Client: What is the target, and where does the binder sit on it?

Consultant: It is a DUF4440 domain-containing protein from Bacteroidota, possibly just one domain of it. The site is mostly a helical surface near the start of the chain, with a few loop residues alongside.

Client: The target sequence is: MSSVHSAVFFKRQEEEKIRLSRMDSNMAISNQDVAGVAKYWMEDIVVISGEGGQYCGKAKLLKTWKEMFNKKSPLFERLPSVIEIGDSGILAWETGTWNYKDAPYRGNYSAMWRKIDGLWLTQSELFVSMD

The starting minibinder is: MPDSEEEVEKAFDELAEMAEEFIASDKLNEKGFGEFKKEFKGQLKKALEKLSDPEIQRELIEYFRLLLARAGRAVKLQEIKDARKR

How do they meet?

Consultant: The binder's first and third helices cover a target stretch running from Phe9, through polar Arg12, Gln13 and Glu16, to hydrophobic Leu20, Met23 and Met27. All structures and binding effects here are computed predictions, not measurements.

Client: Taking that binder as the working design, what does Ile80→Glu + Lys81→Arg do?

Consultant: It is predicted to be harmless, with no real gain. Near the end of the third helix, Glu80 trades packing on target Ser30 for a hydrogen bond to Asn31. Arg81 keeps the salt bridge to target Glu77 and avoids the close like-charge approach to Lys101. The working design stays.

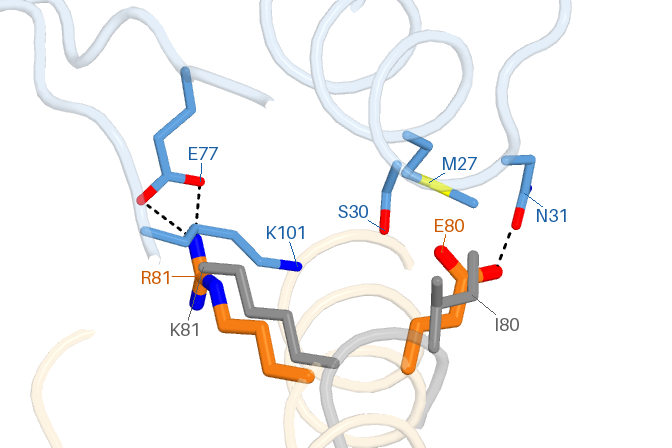
Ile80→Glu and Lys81→Arg near target Ser30, Asn31, Glu77 and Lys101, with old side chains gray, new ones orange and target residues blue. In every panel, a dashed line is a polar contact in that particular model; the text follows the consensus of the predictions, so the two can differ.

Client: What about Leu67→Val + Arg70→Leu + Lys76→Gln?

Consultant: This third-helix mutant is expected to reduce affinity sharply. Replacing Arg70 removes a salt bridge to target Glu16, and the binder shifts: Val67 moves from Glu16 to Leu20, Leu70 reaches Asp24 and Met27, and Gln76 loses Met27. The bridge may help hold the helix in register, though no mutation is isolated.

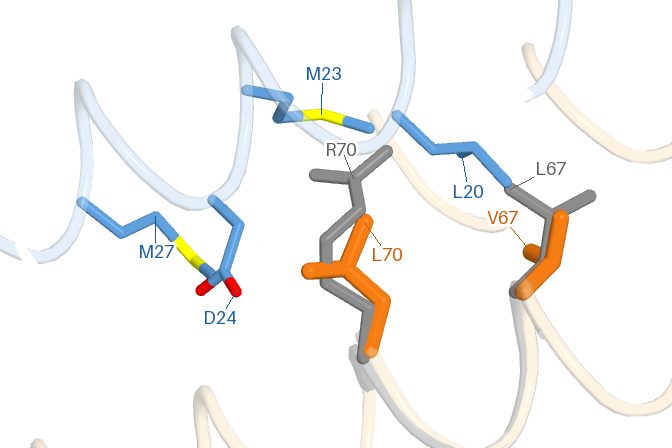
Leu67→Val and Arg70→Leu near target Leu20, Met23, Asp24 and Met27, with the old binder laid onto the new pose.

Client: And Arg73→Val alone?

Consultant: Affinity is expected to stay about the same. Arg73, on the third helix, lies across target Leu20, Met23 and Met27 and forms a salt bridge with Asp24. Valine touches only the methionines, so the bridge seems dispensable. Arg73 remains for now.

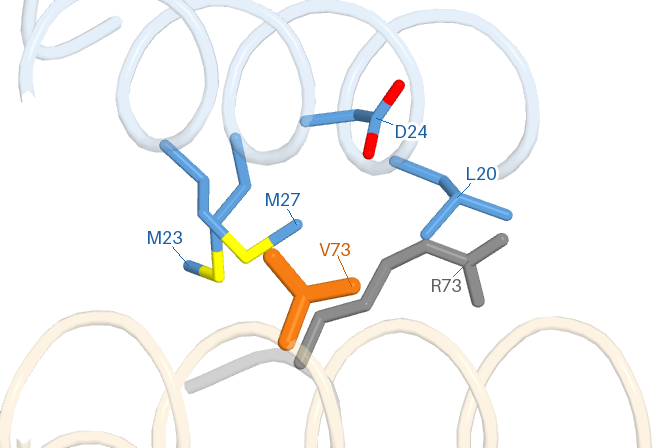
Arg73→Val beside target Leu20, Met23, Asp24 and Met27.

Client: How does Phe12→Ala + Glu59→Tyr + Arg73→Lys fare?

Consultant: It is predicted to be harmful. Lys73 preserves arginine's contacts. Ala12, on the first helix, still touches target Phe9 and Arg12, but offers much less surface. Tyr59, on the third, adds packing on target Met1 and keeps a backbone hydrogen bond to Gln13 while losing the other hydrogen bond. Either of those changes could be responsible.

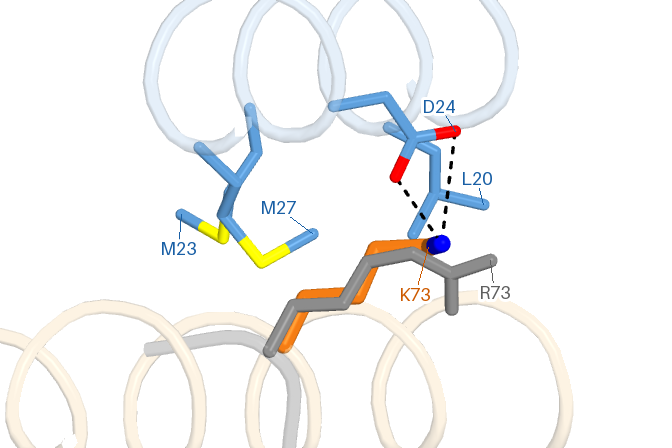
Arg73→Lys beside target Leu20, Met23, Asp24 and Met27.

Client: What happens with Arg70→Phe + Ala74→Ser?

Consultant: A large drop in affinity is expected, and the binder cannot be placed reliably, so its new contacts are unknown. Phenylalanine cannot pair with target Glu16 as arginine does, and serine puts a hydroxyl where alanine touches Met23. Both are plausible costs.

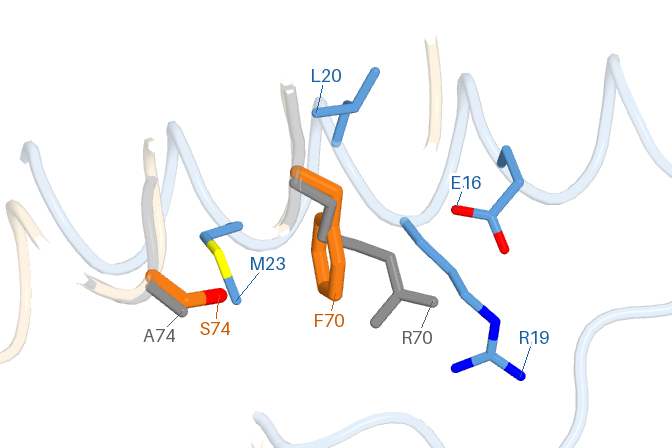
Arg70→Phe and Ala74→Ser laid onto the earlier pose, near target Glu16, Arg19, Leu20 and Met23.

Client: And Glu5→Leu + Tyr63→Leu + Arg73→Phe?

Consultant: The combination is predicted to be very harmful. At the start of the first helix, Leu5 touches target Val8 instead of His5. Tyr63, on the third helix, spans target Arg12, Gln13 and Glu16, whereas leucine reaches only Glu16. Phe73 keeps its packing partners but loses the Asp24 bridge. The blame cannot be divided.

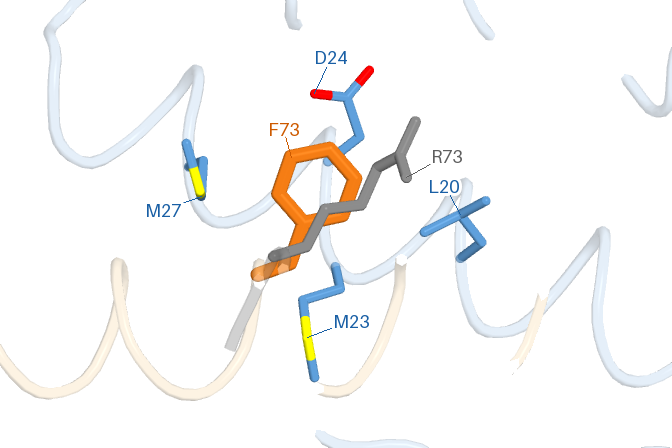
Arg73→Phe beside target Leu20, Met23, Asp24 and Met27.

Client: What does Arg73→Trp do by itself?

Consultant: It is expected to reduce affinity greatly. Tryptophan covers the same target residues without the Asp24 bridge, and distant binder Ile56 comes away from target Met1. Since valine also lacks the bridge and is tolerated, the likelier problem is a bulky, rigid ring that disturbs how the helix sits.

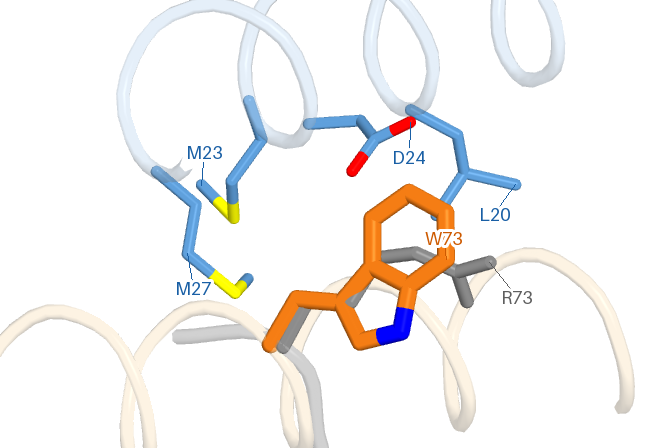
Arg73→Trp beside target Leu20, Met23, Asp24 and Met27.

Client: How about Glu5→Leu + Leu77→Met?

Consultant: This pair is expected to enhance affinity, and it becomes the working design. Leu5 adds target Val4 to the His5 contact, plausibly a better match for a nonpolar side chain. Flexible Met77, on the third helix, keeps leucine's partners, target Asn26 and Met27, while binder Ile80 leaves Ser30. Neither mutation can take sole credit.

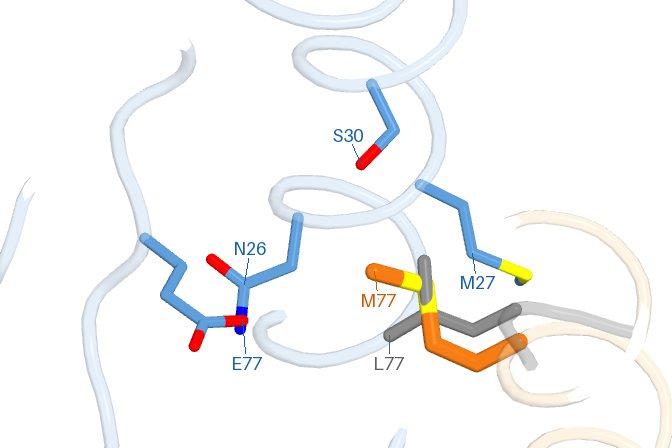
Leu77→Met near target Asn26, Met27, Ser30 and Glu77.

Client: From there, what does Leu5→Lys + Tyr63→Met + Leu67→Ser do?

Consultant: It is predicted to be strongly harmful. Lys5 brings a charge against target Val4 and Val8, despite making a backbone hydrogen bond to His5. Met63 loses target Gln13, and Ser67 replaces packing on Glu16 with a hydrogen bond. The new polar contacts apparently do not repay the lost nonpolar surface.

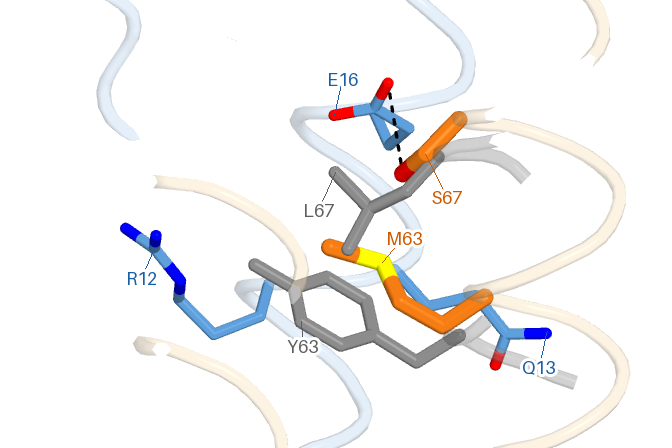
Tyr63→Met and Leu67→Ser near target Arg12, Gln13 and Glu16.

Client: And Met1→Ser + Arg73→Lys + Lys81→Asp?

Consultant: These are predicted to be helpful together, and all enter the working design. The binder's first residue has no stable target contact either way, and Lys73 retains the packing and the Asp24 bridge. Lys81 only grazes target Glu77 and Lys101, whereas Asp81 forms a salt bridge with Lys101. That charge reversal is the most visible explanation, though it is not isolated.

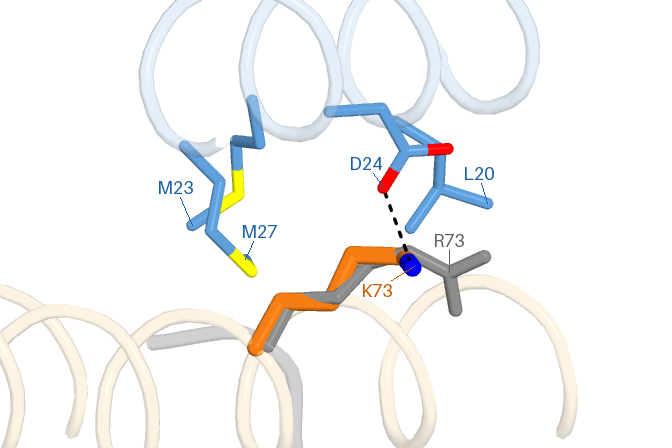
Arg73→Lys beside target Leu20, Met23, Asp24 and Met27.

Client: What about Glu59→Asp + Ala74→Pro?

Consultant: Affinity is expected to fall steeply, and no dependable pose emerges. The shorter aspartate may not reach target Phe9 and Gln13 as glutamate does. Proline lacks a backbone amide hydrogen and could kink the third helix. The mutant is set aside.

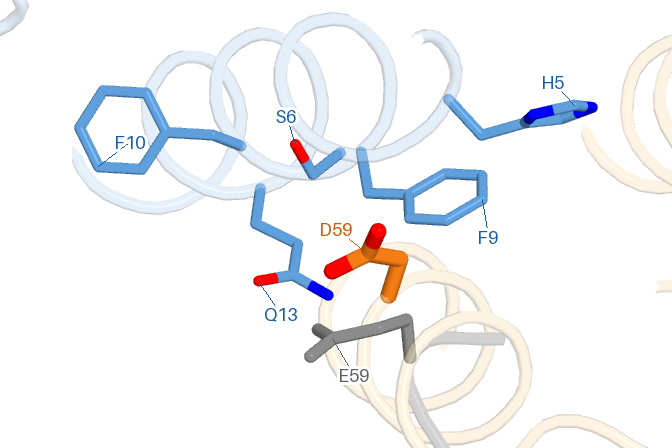
Glu59→Asp laid onto the earlier pose, near target His5, Phe9 and Gln13.

Client: And Ala74→Leu alone?

Consultant: It is predicted to be very harmful. Alanine only brushes target Met23, while leucine packs against it. Elsewhere, binder Val8 loses target Phe9 and binder Arg84 comes close to the similarly charged Lys101. I infer that there is little room here, so extra bulk unsettles the rest of the interface.

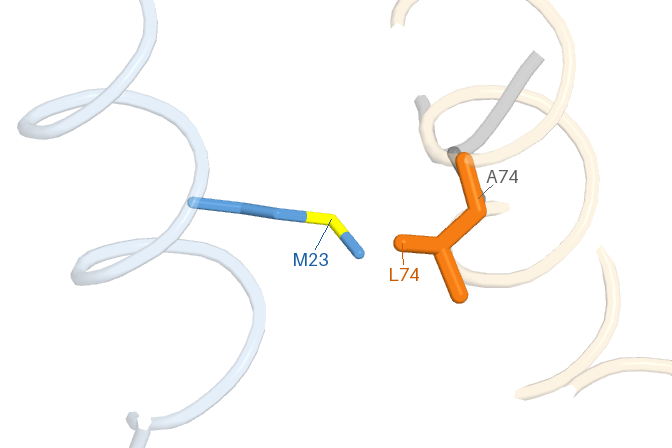
Ala74→Leu beside target Met23.

Client: How does Ile56→Leu + Tyr63→Arg + Leu66→Gln fare?

Consultant: It is expected to reduce affinity severely, with no trustworthy placement of the binder. In the working design, these third-helix residues cover the target from Phe9 to Leu20. Arg63 might be repelled by target Arg12, and Gln66 gives up a hydrophobic side chain, but these are only inferences.

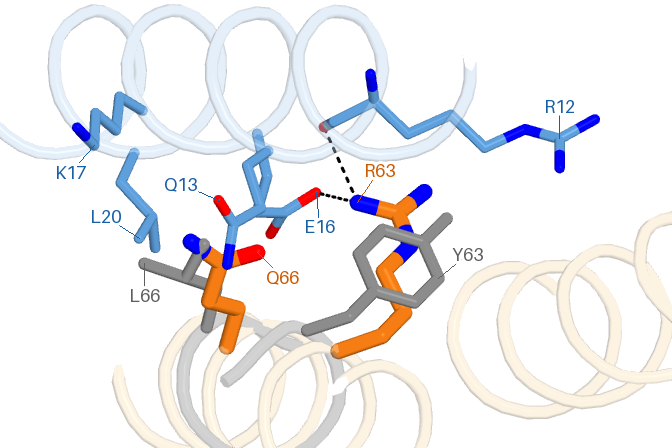
Tyr63→Arg and Leu66→Gln with target Arg12, Gln13, Glu16, Lys17 and Leu20.

Client: What does Glu9→Val + Leu66→His do?

Consultant: The prediction is again strongly harmful. On the first helix, Glu9 only skims target Val8 and Arg12, and valine packs on Val8. Leu66 touches target Gln13, Glu16, Lys17 and Leu20, but histidine keeps only Glu16 and Leu20. Binder Tyr63 also loses Gln13, and Ala69 loses Leu20. Poorer central packing is the likely cost.

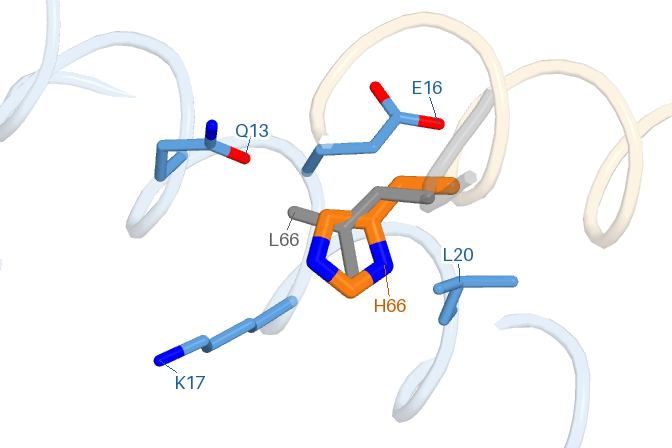
Leu66→His near target Gln13, Glu16, Lys17 and Leu20.

Client: And Phe12→Leu?

Consultant: This mutation is expected to enhance affinity and joins the working design. Leucine keeps the contacts with target Phe9 and Arg12. Binder Leu5 moves from target His5 onto Val4 and Val8, binder Ile56 gains His5, and Lys73 leaves Met27. A somewhat smaller hydrophobic side chain may let this end settle more closely.

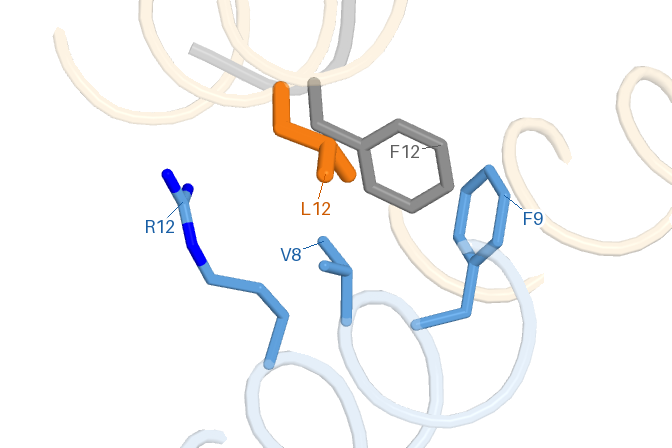
Phe12→Leu near target Val8, Phe9 and Arg12.

Client: What about Ile56→Thr?

Consultant: It is predicted to be harmless but offers no advantage, so isoleucine stays. Threonine keeps target Phe9 while losing His5 and Met1, and binder Asp53 loses its hydrogen bond to that methionine's backbone. These edge contacts appear to matter little.

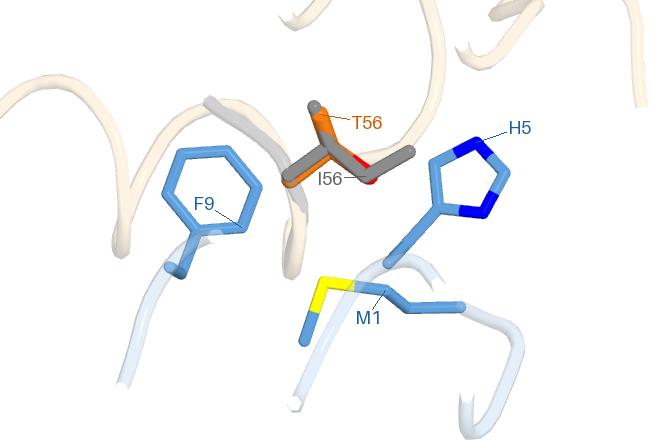
Ile56→Thr near target Met1, His5 and Phe9.

Client: And Ser4→Thr + Tyr63→Lys?

Consultant: A large loss of affinity is expected, and the pose is too uncertain to read. Ser4, in a binder loop, hardly reaches target His5. Suspicion therefore falls on Lys63, which removes the ring spanning target Arg12, Gln13 and Glu16 and could put a positive charge beside that arginine.

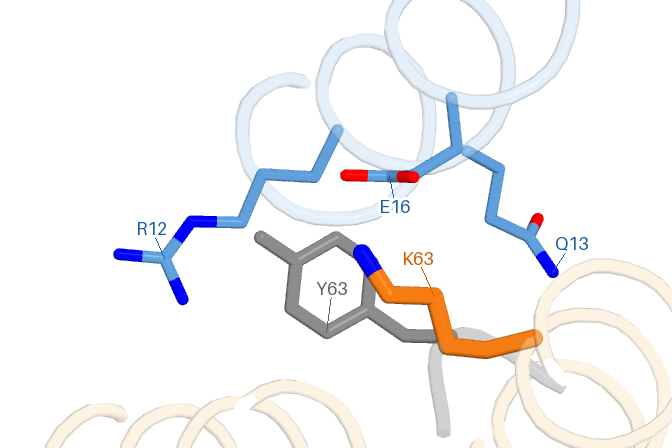
Tyr63→Lys with target Arg12, Gln13 and Glu16.

Client: Which design comes out best overall?

Consultant: The one carrying Met1→Ser + Glu5→Leu + Phe12→Leu + Arg73→Lys + Leu77→Met + Lys81→Asp. It is predicted to bind far better than the start, with a confidently modelled interface.

Its sequence is: SPDSLEEVEKALDELAEMAEEFIASDKLNEKGFGEFKKEFKGQLKKALEKLSDPEIQRELIEYFRLLLARAGKAVKMQEIDDARKR

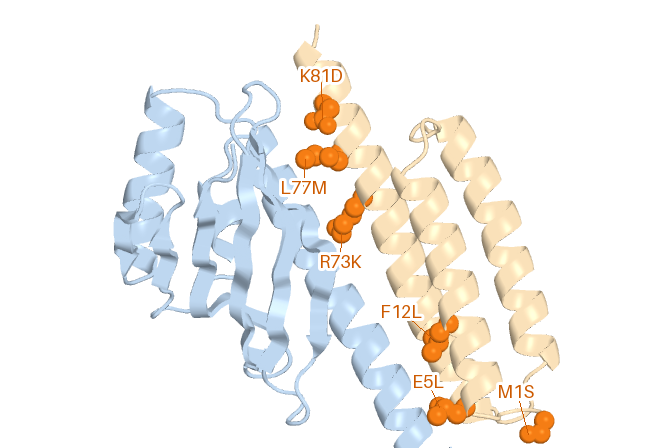
The final complex, with the target pale blue, the binder pale orange and side chains that differ from the start as orange spheres.

Client: So what does this target want from a binder?

Consultant: The predictions favor keeping the middle of the third helix: Glu59 hydrogen bonding to target Gln13, aromatic Tyr63 across Arg12, Gln13 and Glu16, hydrophobic Leu66 and Leu67 beside it, and Arg70 paired with Glu16. Every mutant altering these is predicted to be harmful, though each also carries other mutations.

On the first helix, they favor leucine at binder position 12 against target Phe9. Within combinations, they favor Leu5 by the target's valines, Met77 on target Met27 and acidic Asp81 facing target Lys101. Binder position 73 accepts lysine, arginine or valine, while position 74 seems to need a small residue such as alanine.

They argue against large rings at binder position 73, bulk or proline at 74, and polar replacements for the central leucines. An added contact is expected to help only if the rest of the interface still fits.